The starting design is a 65-residue minibinder that lays two helices against GrdX, a protein from Bacillota.

Target sequence: MSHRIVTNNPLVRDSYDNVIFIEGSYEDVLIKVRDLVHAGIELIDSPLGASIRMLLSPYRSILVGTEPGHMNTDQILLIEQSILNYRTLTDRRNAEPQHEKDYAVVDKELLKASIQAYEDIRLQNYSQFTGGEFLETRA

Starting design: SITAEELFEIFRRLFEDYFGDANFEFDLEDGNFTVVVEPSDLSDDEMEDLRYFVEIFRELFDNLQ

Computed backbone of the complex, before any changes:
């Protein structure tokens, strides 16, 4: 198992075996990820995705590593800043979510894409490691 | 698994949540998902949000293959 999924999305919980399921909010998912990163677990995904202004979704699924490693200061700063940014942008009261099921589907489909991208990168790096000099020509 | 029609209906509903009454034309042709918007309908910040929203759904449509 190359990753785990921290999520509050029931569709993701029901579709994957490697889930840390959070019965809570989007923010509760971020807080769990923060705690894992502080414990040395790798943060694989960006915590807030591509645009922080798109935070109407009640659901978030985030890829993390499986093994504790060295503390990664850059990832610690990233997750801490992500939580502060999330709180600032949602400081106004969140409206009751509309289209909750749609957001759950989108979250799951984005997660599927992220897992595929991560697995493709892992296979490429494995091939480069076993294949030799291709890795050394990186611009 | 989700069909392209189901995903497009999700796009329309969520688009309304984010961008409301802005005027848009949508096109999905052979894996090319494009959105055309009148520039005067959106501020610079809203246009940037639209780009991210469209990029998200373009990725989703690409991954249906």
């Amino acid at each position: 198992m190359s990753h785990r999924i921290v999520t509050n999305n029931p569709l993701v919980r029901d579709s994957y075996d490697n889930v840390i399921f959070i019965e809570g909010s989007y923010e509760d998912v971020l807080i769990k990820v923060r705690d894992l990163v502080h414990a040395g677990i790798e943060l694989i995904d960006s915590p807030l995705g591509a645009s922080i202004r798109m935070l109407l979704s009640p659901y978030r699924s985030i890829l993390v590593g499986t093994e504790p490693g060295h503390m990664n200061t850059d990832q610690i700063l990233l997750i801490e800043q992500s939580i502060l940014n999330y709180r600032t942008l949602t400081d106004r009261r969140n409206a009751e979510p509309q289209h909750e099921k749609d957001y759950a589907v989108v979250d799951k489909e984005l997660l599927k894409a992220s897992i595929q991208a991560y697995e493709d990168i892992r296979l490429q790096n494995y091939s480069q490691f076993t294949g030799g000099e291709f890795l050394e020509t990186r611009a | 698994s989700i069909t392209a029609e189901e995903l497009f209906e999700i796009f329309r509903r969520l688009f309304e949540d984010y961008f409301g009454d802005a005027n848009f034309e949508f096109d999905l042709e052979d894996g090319n998902f494009t959105v055309v918007v009148e520039p005067s309908d959106l501020s610079d910040d809203e246009m940037e949000d639209l780009r991210y929203f469209v990029e998200i759904f373009r990725e989703l449509f690409d991954n249906l293959q």

The binder's first helix sets Ile10, Arg13 and Leu14 against the target's His99, Asp102, Tyr103 and Val105, while its Tyr18 reaches target Met54 and Leu56. The second helix runs from target Arg53, which pairs with the binder's Asp45 and Asp49, to target Val106, Leu110 and Ala113, where its contacts are mostly hydrophobic.

All structures here are models, and every gain or loss in binding is a computed prediction that no experiment has checked. Each round mutates the parent sequence, meaning the best design so far, and is compared with it.

Round 1 makes I2R+N63S, and predicted binding is weaker. The binder's Ile2, in a loop, rests against target Glu109. Arginine could in principle pair with that acid, but it finds no steady partner. At position 63, a faint contact with target Ala113 becomes an equally faint one with Glu109. The lost isoleucine packing may explain the decline, though the two mutations cannot be separated. The starting design remains the parent.

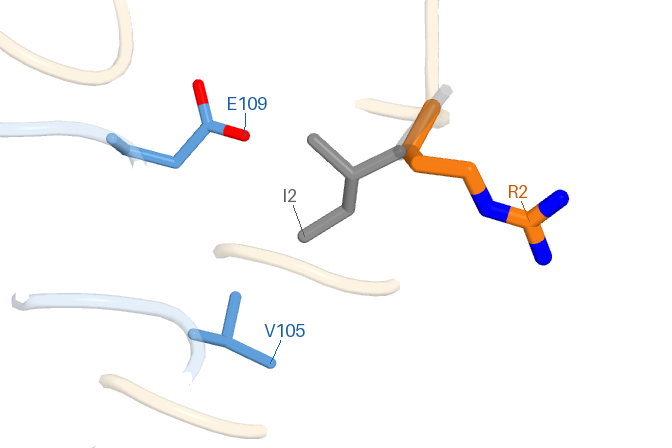
I2R beside target Val105 and Glu109, with the old side chain in gray, the new one in orange and target residues in blue. Throughout, dashed lines are the polar contacts of just the one model drawn; a bond that most other predictions lack is treated as absent in the text.

In round 2, D49S+E59M leaves predicted binding essentially unchanged. On the second helix, Ser49 still lies against target Arg53 but cannot form the aspartate's salt bridge. Met59 gives up the glutamate's contact with target Ala113 and only grazes Leu110. Neither original contact seems essential in this pose, perhaps because the binder's Asp45 also offers Arg53 a negative charge. The parent sequence stays.

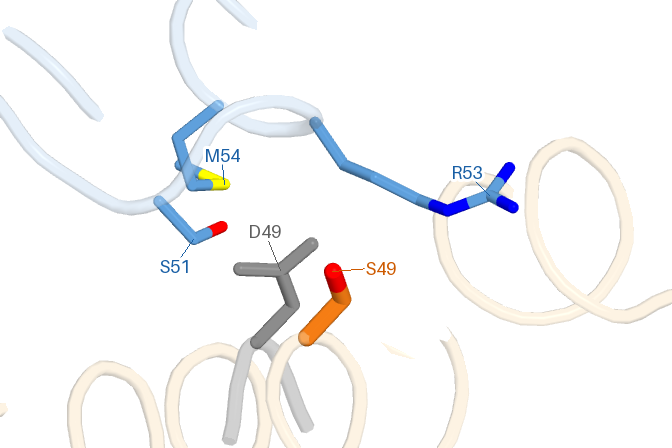
D49S with target Ser51, Arg53 and Met54.

Round 3 tries I10E+D17N, which comes out far behind in the prediction. In the parent, Ile10 packs against target Asp102 and Val105, and Asp17 hydrogen-bonds to target Tyr103. The variant cannot be placed reliably, so its contacts are unknown. A plausible problem is that glutamate replaces a hydrophobic side chain with a negative charge right beside Asp102, although D17N may also contribute.

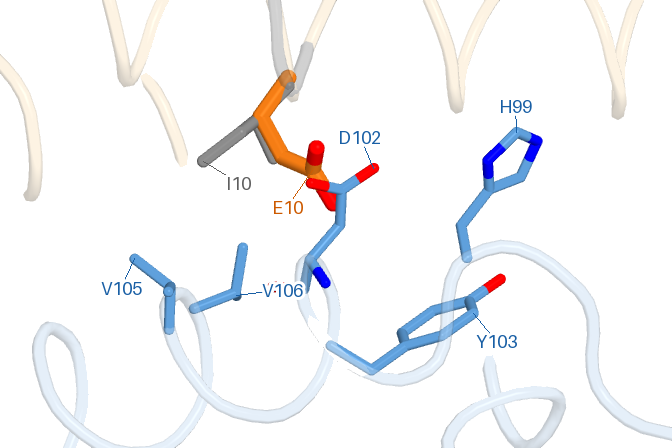
I10E laid onto the parent's pose, with target Asp102, Val105 and Val106.

With D17S+N63R in round 4, predicted binding is stronger. Ser17 drops the hydrogen bond to target Tyr103 and only brushes Glu96 and His99. At the end of the second helix, the long Arg63 packs against target Ala113, which asparagine hardly reached.

The binder also shifts. Its Phe19 now meets target Arg53 and its Asp49 meets target Ile52, while its Tyr18 loses contact with target Met54 and a hydrogen bond to the backbone of Leu56. The gain could come from added reach at 63, removal of an acid near target Glu96, or the new seating as a whole. Both mutations enter the parent sequence.

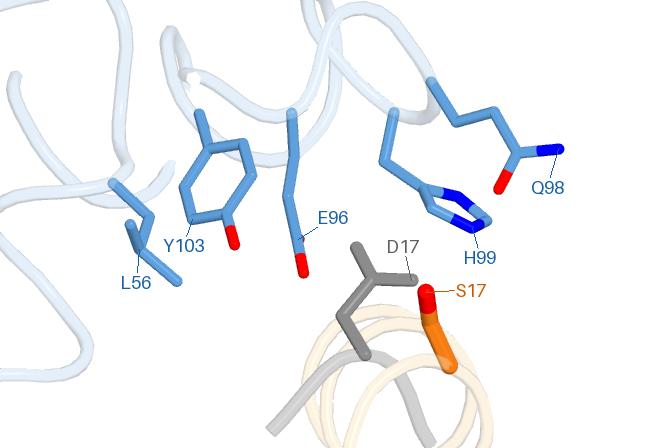
D17S with target Glu96, His99 and Tyr103.

Round 5 introduces I10F+L14F, and predicted binding is much weaker. These first-helix positions lie a turn apart, with Ile10 on target Asp102 and Val105, and Leu14 on His99, Asp102 and Tyr103. No dependable pose emerges for the variant. Both replacements are hydrophobic, so shape is the likelier difficulty: two rigid rings may not fit where the aliphatic side chains do.

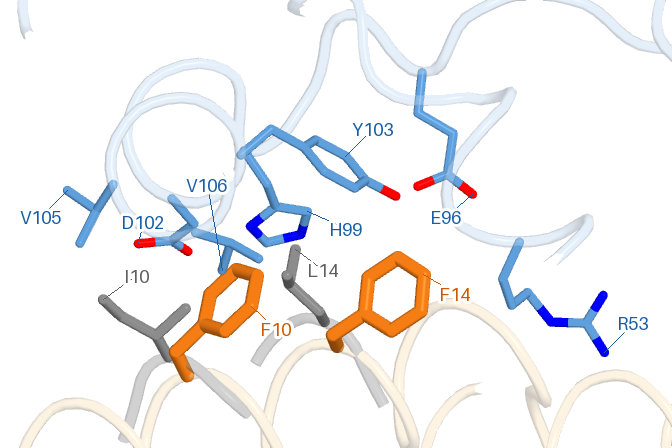
I10F+L14F laid onto the parent's pose, with target His99, Asp102, Tyr103 and Val105.

R13K+F53I, in round 6, comes out behind in the prediction. Lys13 preserves the salt bridge to target Asp102 and adds packing against it and His99. The binder's Phe53 covers both target Arg53 and Met54, whereas isoleucine reaches only Met54. Binder Tyr18 and Phe19 also leave Arg53, with Tyr18 moving to target Met54 and Leu55, and binder Asp49 leaves target Ile52. Since the charge pair survives, poorer packing around Arg53 is the more likely cost.

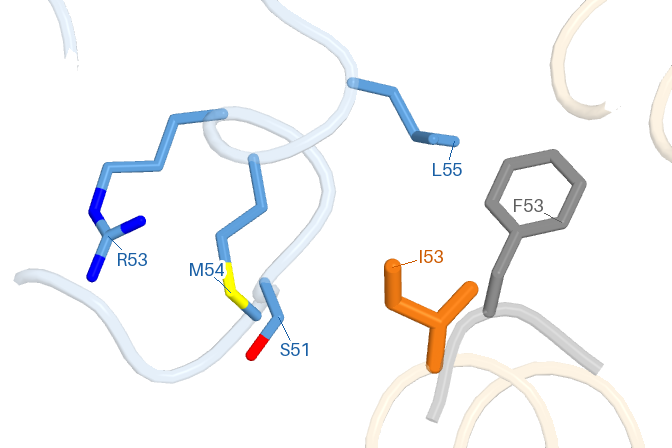
F53I with target Arg53 and Met54.

Round 7 tests S17G+Y52A, and the prediction is about level with the parent. Gly17 loses the serine's marginal contacts with target Glu96 and His99. On the second helix, Ala52 still packs against target Ser51, as the tyrosine does. This suggests that neither the serine hydroxyl nor the aromatic ring contributes much here. The parent sequence is kept.

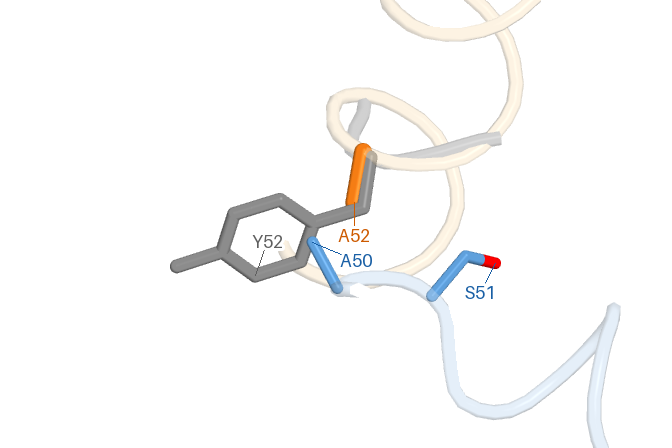
Y52A with target Ala50 and Ser51.

Predicted binding is far weaker after R13M+I56V in round 8. Met13 lies against target His99 but has no charge with which to replace the salt bridge to Asp102. The binder's Ile56 spans target Ser51 and Leu110, and valine, one carbon shorter, keeps only Leu110. Each helix therefore gives up an interaction. Lysine at 13 kept the bridge in a variant that lost less, which hints that positive charge matters, though the accompanying mutations differ.

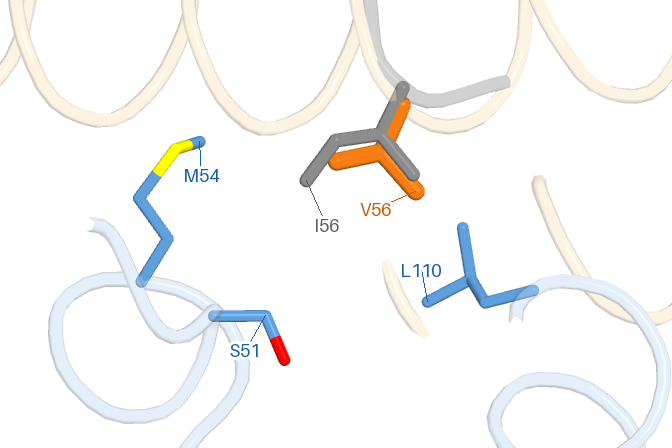
I56V with target Ser51, Met54 and Leu110.

Round 9 brings D49Q+L60R, which falls far behind in the prediction. In the current parent, Asp49 hydrogen-bonds to target Ser51 and the backbone of Ile52 and Arg53, and forms a salt bridge with Arg53. Gln49 keeps only a glancing contact with that arginine. Arg60 gains a salt bridge to target Glu109, but abandons Leu110 and comes close to the like charge of Lys112.

The pose shifts, and binder Tyr52, Phe57 and Arg63 lose packing contacts. Binder Leu7 reaches target Glu109 and Arg63 pairs with target Asp120, but these additions apparently cannot make up for the lost polar network and hydrophobic fit.

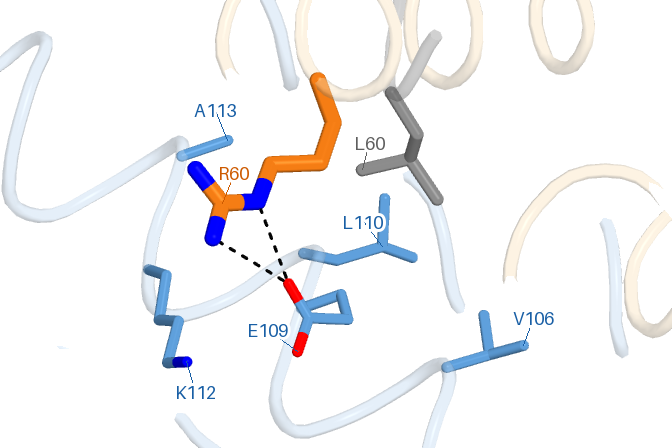
L60R with target Glu109, Leu110, Lys112 and Ala113.

For L14A+F57L in round 10, predicted binding is much weaker. Leu14 ordinarily fills the space against target His99, Asp102 and Tyr103, while Phe57 on the second helix covers target Val106. Both replacements are smaller, and the variant has no trustworthy pose. Removing hydrophobic bulk from both helices at once probably leaves the middle of the interface underfilled.

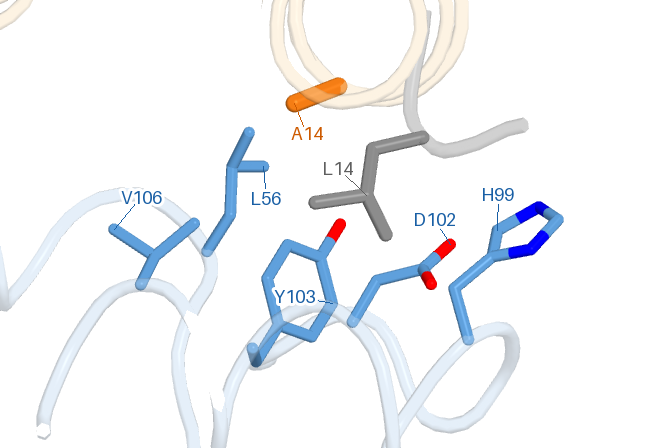
L14A with target His99, Asp102 and Tyr103.

Round 11 makes L14Y+D49Y, and the variant comes out far behind in the prediction. One tyrosine replaces the leucine beside target His99 and Tyr103, and the other replaces the compact acid that bonds to the target from Ser51 to Arg53. The binding arrangement is too uncertain to read new contacts from. Phenylalanine, alanine and tyrosine at 14 have now each appeared in a heavily losing pair, consistent with a site suited to leucine's size, although none is tested alone.

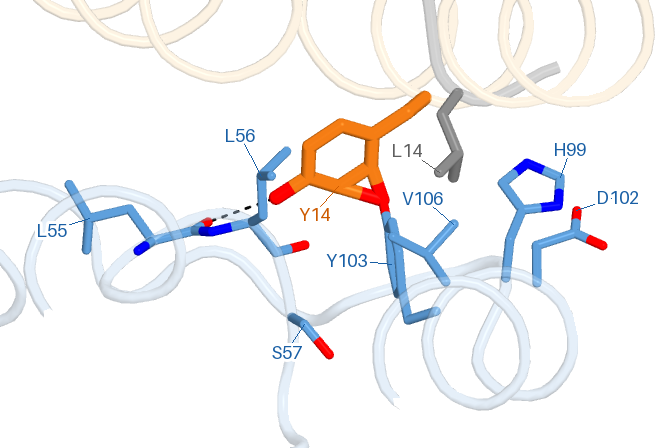
L14Y with target Leu56, His99, Asp102 and Tyr103.

Round 12 makes Y18H+E46D, and the variant comes out ahead in the prediction. On the first helix, His18 keeps the tyrosine's packing against target Arg53 and Leu56 and adds a hydrogen bond to target Tyr103. On the second, Asp46 forms a salt bridge with Arg53, which the longer glutamate only skims. The smaller side chains seem to place their polar groups better without sacrificing packing. Either or both may supply the gain, and both are carried into the parent sequence.

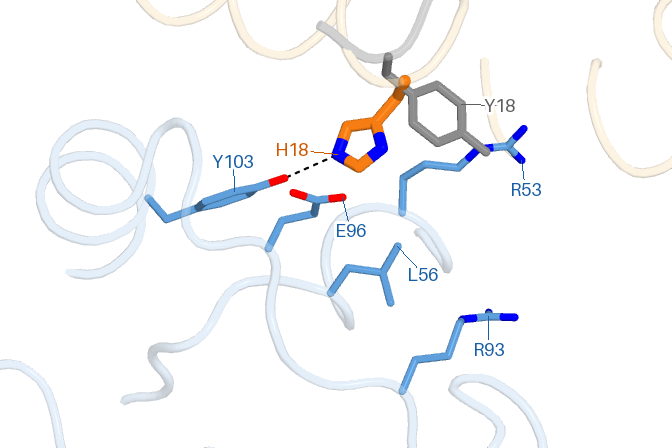
Y18H with target Arg53, Leu56 and Tyr103.

I10R+F53Q, in round 13, makes predicted binding far weaker. Arg10 retains contact with target Asp102 and Val105 and even adds a salt bridge to Asp102. Gln53, like isoleucine earlier, touches target Met54 but misses Arg53. The pose shifts toward target Met54 and Leu55, and binder His18, Phe19 and Asp46 all lose their hold on Arg53. Both substitutions for binder Phe53 thus coincide with lost contacts around that arginine, suggesting that the ring helps organize them, though Arg10 may also disturb the seating.

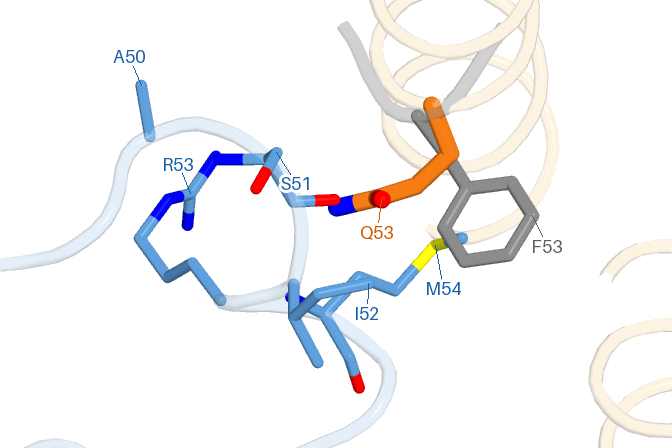
F53Q with target Arg53 and Met54.

In round 14, I2R+I10E lands far behind in the prediction. The mutations remove the isoleucines that pack on target Glu109 and on Asp102 and Val105, and no convincing pose is found. I2R appeared earlier in a variant that kept a pose, whereas both variants carrying I10E lack one. That points toward the acid beside target Asp102 as the larger problem, without proving it.

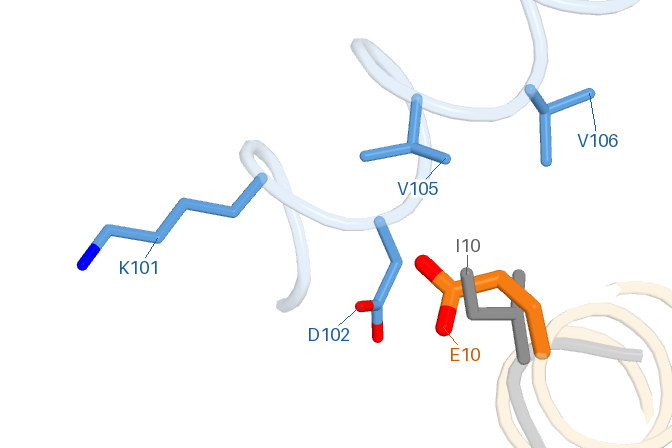
I10E with target Asp102, Val105 and Val106.

Round 15 tries Y52F+L60F, and predicted binding is much weaker. Phe52 keeps target Ala50 but trades Ser51 for Arg53 and Met54. Phe60 keeps target Glu109 and Leu110 and adds Val106. Meanwhile, binder Phe53 loses target Arg53, and binder Ile56 loses target Leu110. The new rings may be displacing their neighbors, but the contacts do not fully explain so large a decline.

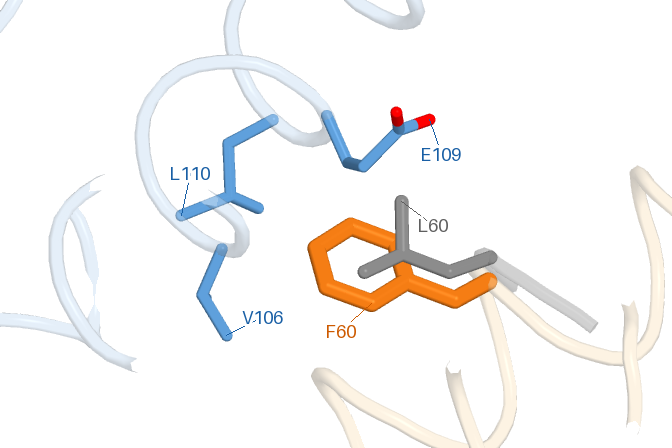
L60F with target Val106, Glu109 and Leu110.

With I56M+F57A in round 16, the design comes out behind in the prediction. Met56 keeps target Leu110 but exchanges Met54 for Ala50. Ala57 makes no steady contact, vacating the phenylalanine's place on target Val106. The binder shifts, bringing its Phe11 onto Val106, while its His18, Phe19 and Asp46 lose their contacts with target Arg53. Filling the gap this way appears to come at the expense of the Arg53 site.

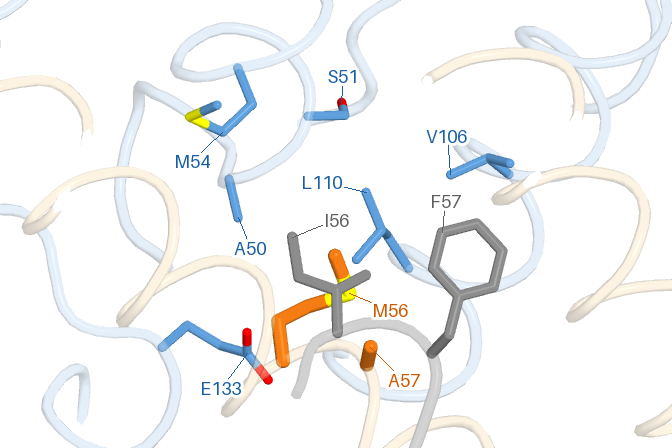
I56M+F57A with target Ala50, Met54, Val106 and Leu110.

The best design overall is the one from round 12, carrying D17S+Y18H+E46D+N63R. Its predicted binding is much stronger than that of the starting design, and its interface is modelled with confidence.

Final design: SITAEELFEIFRRLFESHFGDANFEFDLEDGNFTVVVEPSDLSDDDMEDLRYFVEIFRELFDRLQ

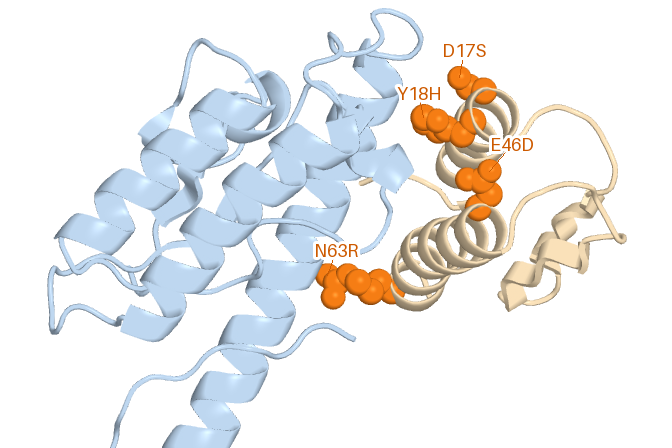
The whole final complex, with the target in pale blue, the binder in pale orange and the side chains that differ from the start as orange spheres.

For this target, the predictions favor a binder that surrounds Arg53 with both packing and charge. His18, Phe19 and Phe53 lie against it, while the short acids Asp46 and Asp49 form salt bridges. His18 also hydrogen-bonds to target Tyr103, and Asp49 bonds to the target's backbone, although serine was tolerated at 49 in the starting pose.

Along the target's helix, the favored side chains are aliphatic Ile10 and Leu14 near Asp102, Tyr103 and Val105, a positive residue at 13 for Asp102, and an aromatic Phe57 over Val106. Binder Ile56 and Leu60 cover target Leu110, with Ile2 on Glu109 and Arg63 on Ala113 at the edge. Positions 17 and 52 appear to accept small residues.

Because every mutation was tested in a pair, the cautions are inferences. The predictions argue against charged residues at 10 and 60, added rings at 10, 14 and 60, larger residues at 49, and shrinking the hydrophobic side chains at 14, 53, 56 and 57. They also disfavor a new salt bridge that comes with the loss of established packing.